The starting design was a nanobody modelled against a DUF4325 domain-containing protein from Alphaproteobacteria. It sat against a largely helical patch of the target, using its framework as well as its three CDR loops.

Target sequence: MTEISIARDFSRTPGGRFRRHGPFSGEDFRERHLEGALVAALKSGEPIVIQFDGVAGLPSSFLEEAFGGLVRRHPNESVVRLLQFSATERALLPYVALAKQYVQEAAVSA

Starting nanobody: QVQLVESGGGLVQAGGSLRLSCAASGSTFGIILMGWYRQAPGKQRELVAAIFDDGYIHYADSVKGRFTLSRDNAKNTVYLQMNSLKPEDTAVYYCNVMLKKPYWGQGTQVTVSS

Modelled complex:
């Protein structure tokens, strides 16, 4: 099982969609953390757990590029099954809901 | 298996008010939050407000002081009172209900003219 903490392993305040428009983007997070974790998860069959606790804010464009983007780049249905989103902070649960929606939408479009 | 019925959208002048409602029916035991998201043309869906089963409410900064979320627990219905509306509030508003997974309504259009 691979756990990636957005706050601890990347940024407490992620930026927007693309690397070229600022630091800590969804593109940056996907390329630096998610792509490698996916390779390992596909081999092991164990999920990637994305820990939301500790972030101070989450732009919707970050979430869509990181997670929707991962699904689009890997149109294998295993990505949807392998991603898990975790939060114990109640204020973050609406963002968990949004991330799940983006993954589902990307899967339908792929 | 949750069904969501949204209502209350429409066209309104800047500075006006609208009240959205969303009723959840079906297998509604165990709802942990209900809320509203919105998506403006060319933008991504964003959180507006969410209310939890114990009454705690989270608002996006852009709507604090202008929007009020409330819930009728007996009817599994949430209401979004939108006051002091601005053209930037123009969007499709989506109801969301979270159990083990999120459920989404089909959306209701809110258009705020200047």
């Amino acid at each position: 099982m691979t756990e990636i903490s957005i706050a601890r392993d990347f940024s407490r305040t992620p930026g927007g969609r693309f690397r070229r428009h600022g630091p800590f983007s969804g593109e940056d997070f996907r390329e630096r953390h998610l792509e490698g974790a996916l390779v390992a998860a596909l081999k092991s069959g164990e999920p990637i757990v994305i820990q939301f606790d500790g972030v101070a804010g989450l732009p919707s464009s970050f979430l869509e590029e990181a997670f929707g983007g991962l699904v689009r780049r890997h149109p294998n249905e295993s990505v949807v099954r392998l991603l898990q989103f975790s939060a114990t902070e109640r204020a973050l649960l609406p963002y968990v809901a949004l991330a799940k929606q983006y993954v589902q939408e990307a899967a339908v479009s792929a | 298996q949750v069904q969501l019925v949204e209502s209350g959208g429409g066209l309104v002048q800047a500075g006006g008010s609208l009240r959205l409602s969303c009723a959840a029916s079906g297998s509604t035991f165990g709802i942990i939050l209900m809320g509203w998201y919105r998506q403006a043309p060319g933008k991504q869906r964003e959180l507006v407000a969410a209310i939890f089963d114990d009454g705690y409410i989270h608002y996006a900064d852009s709507v604090k002081g202008r929007f009020t979320l409330s819930r009728d627990n007996a009817k599994n219905t949430v209401y979004l009172q939108m006051n002091s509306l601005k053209p930037e509030d123009t969007a499709v508003y989506y109801c969301n209900v979270m159990l083990k997974k999120p459920y989404w309504g089909q959306g209701t259009q809110v258009t705020v003219s200047s």

All structures and binding effects described here are model predictions, and experiments might show something different. Residues are numbered sequentially along each chain, not by an antibody scheme.

The target's Pro94 was surrounded by the binder's Leu33, Tyr37, Leu47 and Phe52. Nearby, Asp53 and Asp54 of CDR2 formed salt bridges with target Arg90, while Met98 and Pro102 of CDR3 rested on target Ala97. Framework residues Gln44, Arg45 and Trp104 extended the interface. This design was the first reference, and any variant that improved on the reference took its place.

## Variant 1: Met98 to Val

Mutating Met98 to Val in CDR3 had a large negative predicted effect. Methionine had lain against target Ala97, and with valine the binder could not be placed confidently. A short, branched side chain may be a poor substitute for methionine's flexible reach.

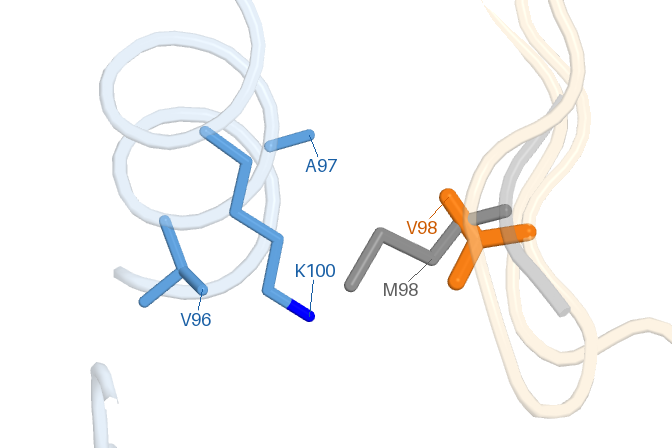
Met98 to Val beside target Val96, Ala97 and Lys100, with the old side chain gray, the new one orange and target residues blue. The close-ups each come from a single predicted structure, whose polar contacts are dashed; some don't hold up in repeat predictions, and the text doesn't count them.

## Variant 2: Three mutations in CDR2

Phe52 to Arg, Asp54 to His and His58 to Pro were together predicted to be strongly negative. Phe52 had covered target Arg90, Leu93 and Pro94, Asp54 had paired with that arginine, and His58 had grazed target Ala91 and Tyr95. No reliable pose remained. Removing an acid and adding a positive charge near Arg90 plausibly hurt, though proline could also have distorted the backbone.

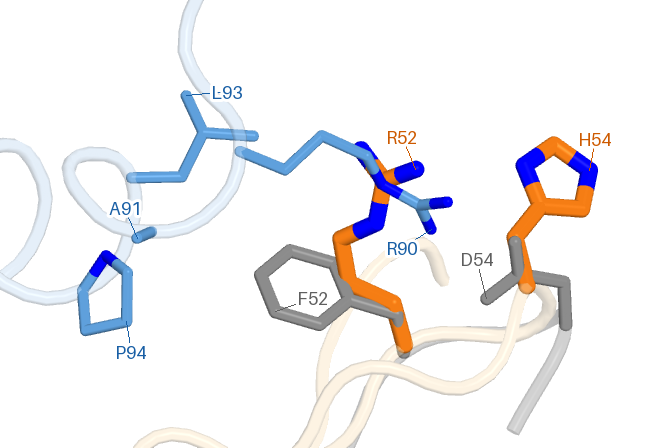
Phe52 to Arg and Asp54 to His, overlaid on the reference pose near target Arg90, Ala91, Leu93 and Pro94.

## Variant 3: Leu33 to Ile

The predicted effect of Leu33 to Ile in CDR1 was negative. Leucine had nestled against target Leu93 and Pro94, whereas its isomer left the pose uncertain. Since the two are similarly hydrophobic, shape seems to matter here.

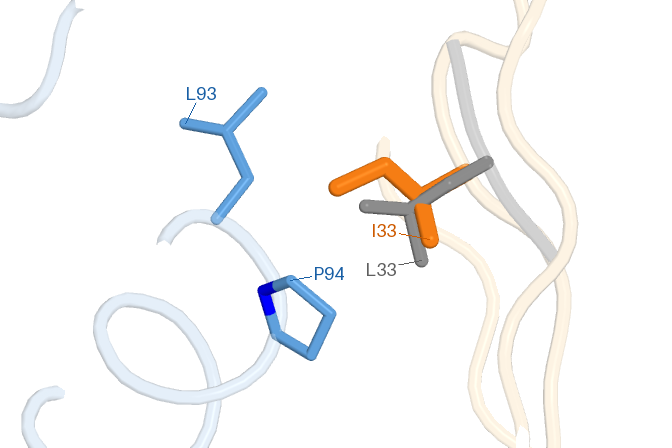
Leu33 to Ile, overlaid on the reference pose beside target Leu93 and Pro94.

## Variant 4: Two mutations in CDR3

Combining Lys100 to Leu with Pro102 to Gly had an essentially neutral predicted effect, and neither was kept. The binder's Lys100 had made a backbone hydrogen bond to the target's Lys100, and Pro102 had leaned on that residue and target Ala97. Neither replacement held a steady contact. New hydrogen bonds, from binder Gln44 to target Arg17 and binder His58 to target Tyr95, may have compensated.

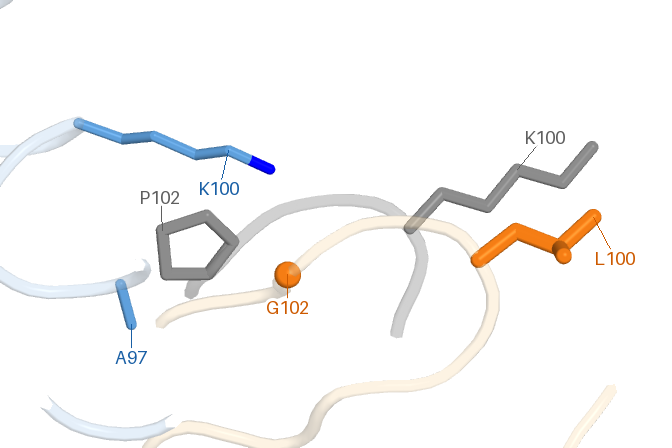
Pro102 to Gly and Lys100 to Leu, with target Ala97 and Lys100.

## Variant 5: Two tyrosines

Leu33 to Tyr with Asp54 to Tyr came out strongly negative in the prediction. The original residues had supplied packing against target Leu93 and Pro94 and a salt bridge to target Arg90, and the variant had no dependable pose. Tyrosine cannot replace aspartate's charge, and its hydroxyl may be awkward to bury at position 33, but these possibilities were not separated.

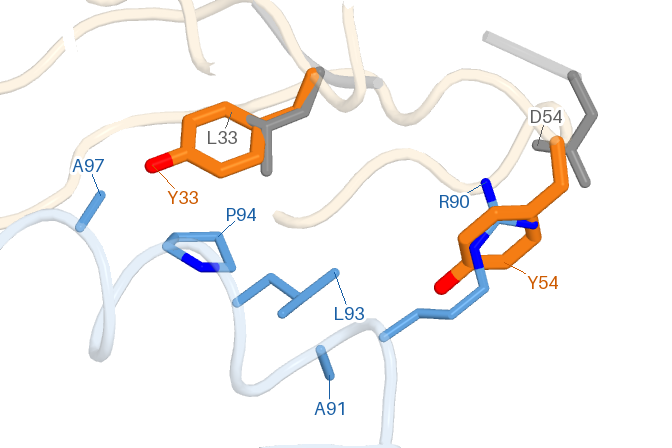
Leu33 to Tyr and Asp54 to Tyr, superimposed on the reference pose near target Arg90, Leu93 and Pro94.

## Variant 6: One mutation in each CDR

Leu33 to Phe, His58 to Met and Lys101 to Phe had a large positive predicted effect, making this the new reference. Phe33 kept leucine's contacts with target Leu93 and Pro94. Met58 settled against target Ala91 and Pro94, where histidine had only skimmed Ala91 and Tyr95. Phe101 brushed target Lys100, while the lysine it replaced had no steady partner.

Elsewhere, binder Gln44 gained a hydrogen bond to target Arg17, Phe52 lost contact with target Leu93, and the backbone hydrogen bond between the two Lys100 residues disappeared. A fuller nonpolar enclosure of Pro94 could explain the gain, although no single mutation can be credited.

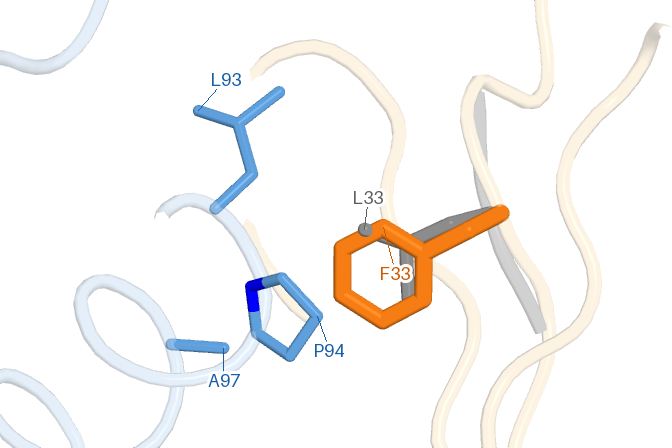
Leu33 to Phe, with target Leu93, Pro94 and Ala97.

## Variant 7: Phe29 to Asp

For Phe29 to Asp in CDR1, the predicted effect was positive, and the mutation joined the reference. Neither residue touched the target consistently, so the contacts do not explain the improvement.

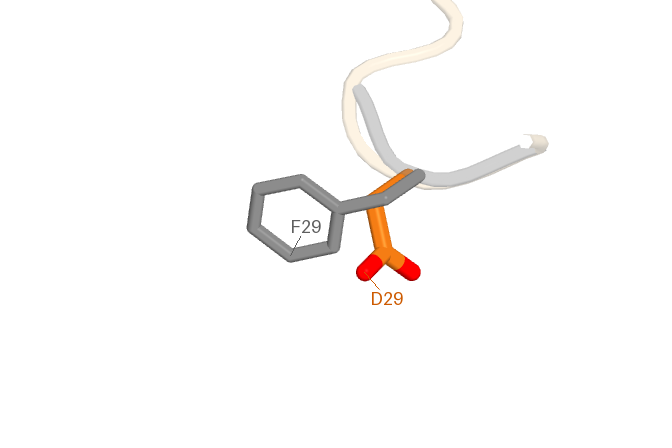
Phe29 to Asp, with no target residue close enough to be drawn.

## Variant 8: Serine and arginine

Pairing Phe33 to Ser with Pro102 to Arg gave a strongly negative predicted effect. Phe33 had covered target Leu93 and Pro94, and Pro102 had met target Ala97 and Lys100. The variant could not be positioned with confidence. Serine offers little nonpolar surface, and arginine might be repelled by the target's Lys100, so either could have contributed.

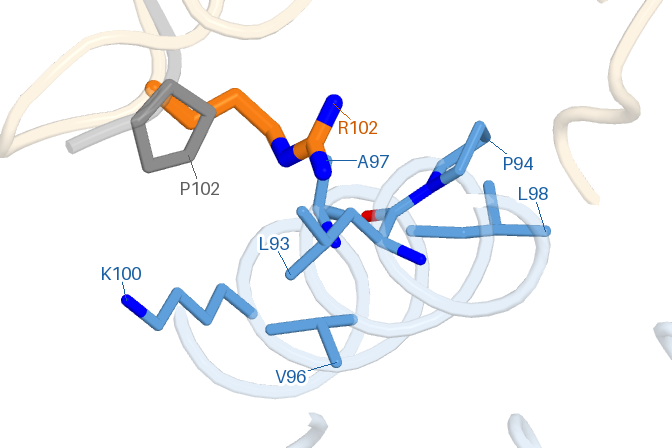
Pro102 to Arg, overlaid on the reference pose near target Val96, Ala97, Leu98 and Lys100.

## Variant 9: Three acidic residues

The prediction for Phe33 to Glu, Tyr56 to Asp and Pro102 to Asp was strongly negative. In the reference, Phe33 lay on target Leu93 and Pro94, Tyr56 on target Arg90, and Pro102 on target Ala97 and Lys100. No convincing pose emerged with the acids. Nearby positive charges apparently could not make up for lost packing or for a carboxylate facing a nonpolar patch.

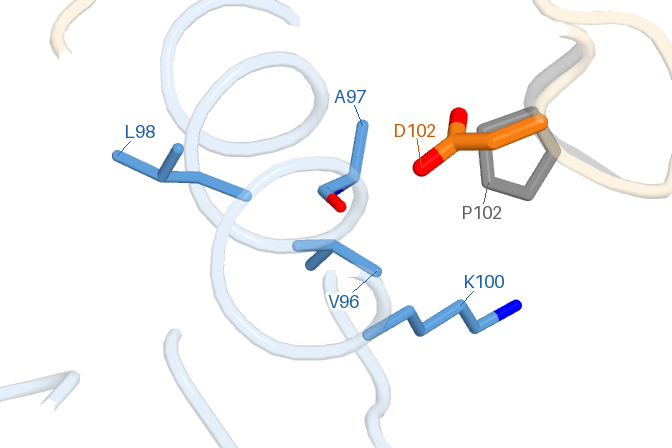
Pro102 to Asp, superimposed on the reference pose near target Val96, Ala97, Leu98 and Lys100.

## Variant 10: Positions 56, 96 and 102

Tyr56 to Leu, Asn96 to Lys and Pro102 to Ala produced a large negative predicted effect. Tyr56 had rested on target Arg90, Asn96 had grazed target Ala97, and Pro102 had contacted target Ala97 and Lys100. The binder now adopted a different pose, in which the new residues made only glancing contacts: Leu56 with target Gln104, Lys96 with target Ala107 and Ala110, and Ala102 with target Pro75 and Asn76. The move suggests that the combination fitted the original site poorly.

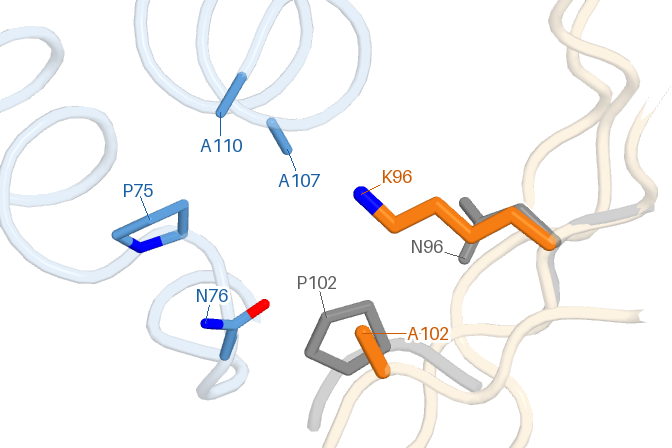
Pro102 to Ala and Asn96 to Lys near target Pro75, Asn76, Ala107 and Ala110, with the old binder overlaid on the new pose.

## Variant 11: Positions 33, 100 and 102

Together, Phe33 to Trp, Lys100 to Leu and Pro102 to Ala were predicted to be strongly negative. Phe33 had sat against target Leu93 and Pro94, and the CDR3 pair beside target Lys100, with Pro102 also reaching Ala97. The variant's placement was uncertain. Similar CDR3 mutations had been neutral in variant 4, which casts suspicion on tryptophan's bulk without proving it responsible.

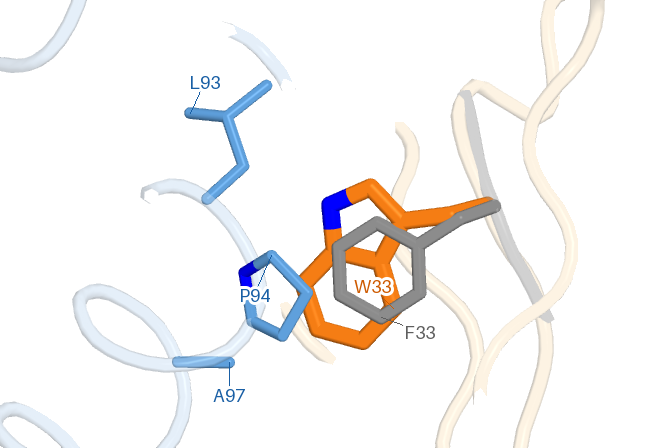
Phe33 to Trp, overlaid on the reference pose beside target Leu93, Pro94 and Ala97.

## Variant 12: Aspartate and phenylalanine

Phe52 to Asp plus Met98 to Phe had a large negative predicted effect. Phe98 pressed against target Leu93, Val96 and Ala97, where the reference's methionine only brushed Leu93 and Ala97. Asp52, however, hardly reached target Arg90, whereas the ring had covered both Arg90 and Pro94.

Binder Asp53 regained a salt bridge to Arg90, but Tyr56 lost its packing there, as did Gln44 with target Ser60. The added contacts probably could not offset the loss of aromatic packing in CDR2.

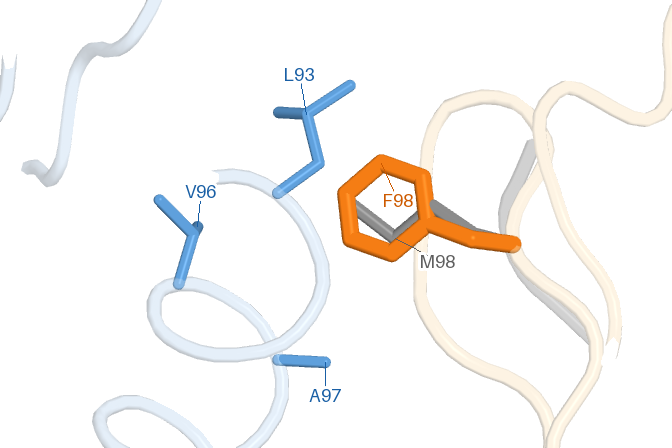
Met98 to Phe, with target Leu93, Val96 and Ala97.

## Variant 13: Glutamate and threonine

With Ile32 to Glu and Ile57 to Thr, the predicted effect was positive, and both entered the reference. In CDR1, Glu32 lay against target Leu93, which isoleucine had scarcely reached. Position 57 in CDR2 had no steady contact before or after, while binder Ala50 gained one with target Pro94. Glutamate's methylene groups may pack while its charge stays in water, but either mutation could account for the gain.

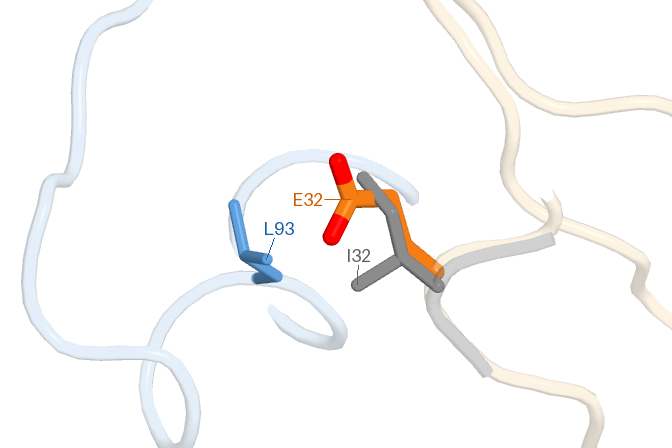
Ile32 to Glu beside target Leu93.

## Variant 14: Positions 52, 54 and 58

Phe52 to Tyr, Asp54 to Ser and Met58 to Arg gave a strongly negative prediction. Phe52 had contacted target Arg90 and Pro94, Asp54 had paired with Arg90, and Met58 had covered target Ala91 and Pro94. No trustworthy pose was found. Losing the salt bridge and bringing a charge to a nonpolar surface are both plausible causes.

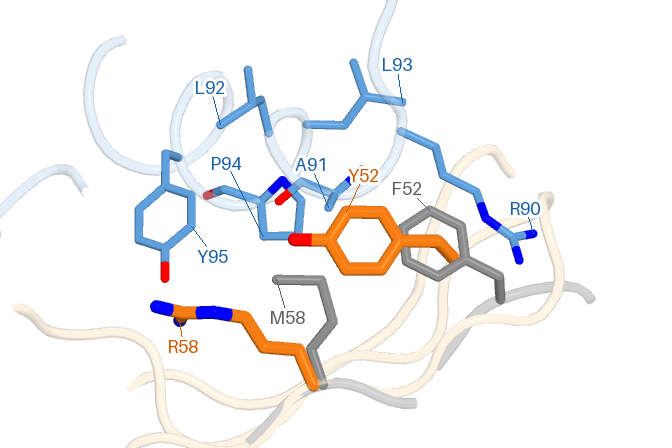
Met58 to Arg and Phe52 to Tyr, superimposed on the reference pose near target Arg90, Ala91, Pro94 and Tyr95.

## Variant 15: Asn96 to Arg

On its own, Asn96 to Arg in CDR3 had a large negative predicted effect. Asparagine had grazed target Ala97, and arginine added only a light touch on target Gln101. Meanwhile, binder Glu32 lost its packing against target Leu93, Tyr37 its packing against target Pro94, and Gln44 its hydrogen bond to target Arg17. Accommodating the long, charged side chain seems to have unsettled the wider interface.

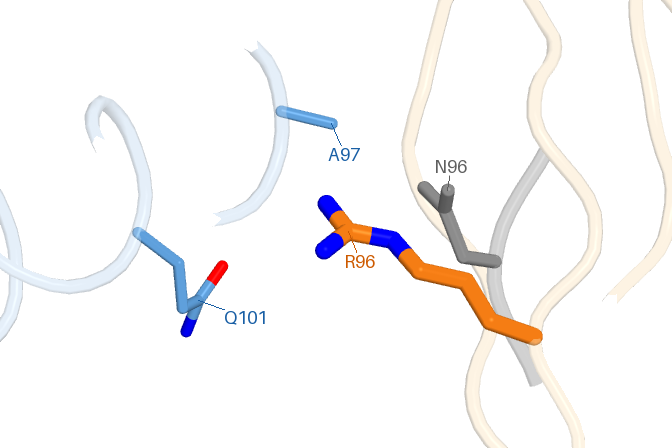
Asn96 to Arg, with target Ala97 and Gln101.

## Variant 16: Three aromatic positions

The predicted effect of Phe33 to Lys, Phe52 to Trp and Tyr56 to Ala was strongly negative. The three original rings had between them covered target Arg90, Leu93 and Pro94, and the variant lacked a reliable pose. Charge at 33, extra bulk at 52 and lost surface at 56 could each have played a part.

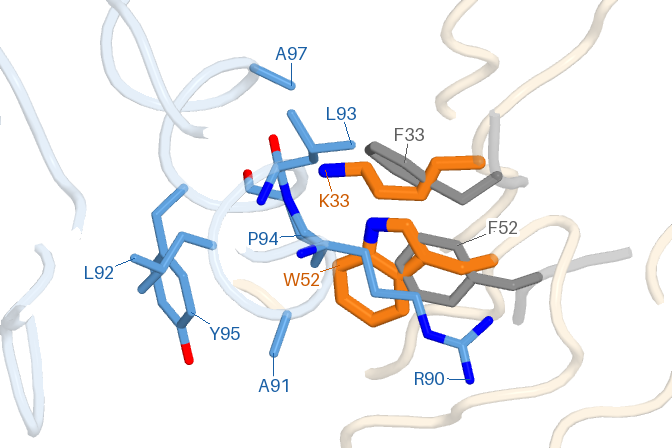
Phe33 to Lys and Phe52 to Trp, overlaid on the reference pose near target Arg90, Leu93, Pro94 and Ala97.

## The resulting design

The best design overall was variant 13, carrying Phe29 to Asp, Ile32 to Glu, Leu33 to Phe, Ile57 to Thr, His58 to Met and Lys101 to Phe. Their combined predicted effect relative to the start was strongly positive, and the interface was modelled with confidence.

Final nanobody: QVQLVESGGGLVQAGGSLRLSCAASGSTDGIEFMGWYRQAPGKQRELVAAIFDDGYTMYADSVKGRFTLSRDNAKNTVYLQMNSLKPEDTAVYYCNVMLKFPYWGQGTQVTVSS

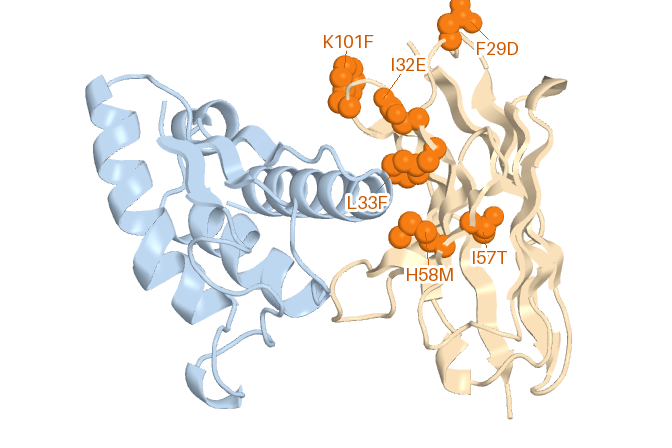
The whole final complex, with the target pale blue, the binder pale orange and side chains that differ from the start as orange spheres.

## What this target wants

The predictions favored a nonpolar enclosure around target Leu93 and Pro94, built from binder Phe33, Tyr37, Leu47, Ala50, Phe52 and Met58. Position 33 accommodated leucine or phenylalanine. Isoleucine was unfavorable there alone, as was every combination that introduced a polar, charged or larger residue.

Around target Arg90, the favored arrangement was an acid at binder position 54 with aromatic rings at 52 and 56, although these positions were only mutated in combinations. Near target Ala97, methionine was preferred to valine at binder position 98, and asparagine to arginine at 96. Binder Pro102 also packed there, but was replaceable in one neutral pair of mutations.

The framework contacts were never mutated, so their preferences remain untested. In the final model, Tyr37 hydrogen bonded to the backbone of target Pro94, Gln44 to target Arg17 and Ser60, and Arg45 through a backbone bond to target Tyr102, while Trp104 lay on target Ala97 and Gln101.

Overall, the predictions favored keeping the close nonpolar fit and the Arg90 salt bridge, with room for acids at binder positions 29 and 32. They disfavored designs that put a charge at 33, 52 or 58, or a long basic side chain at 96.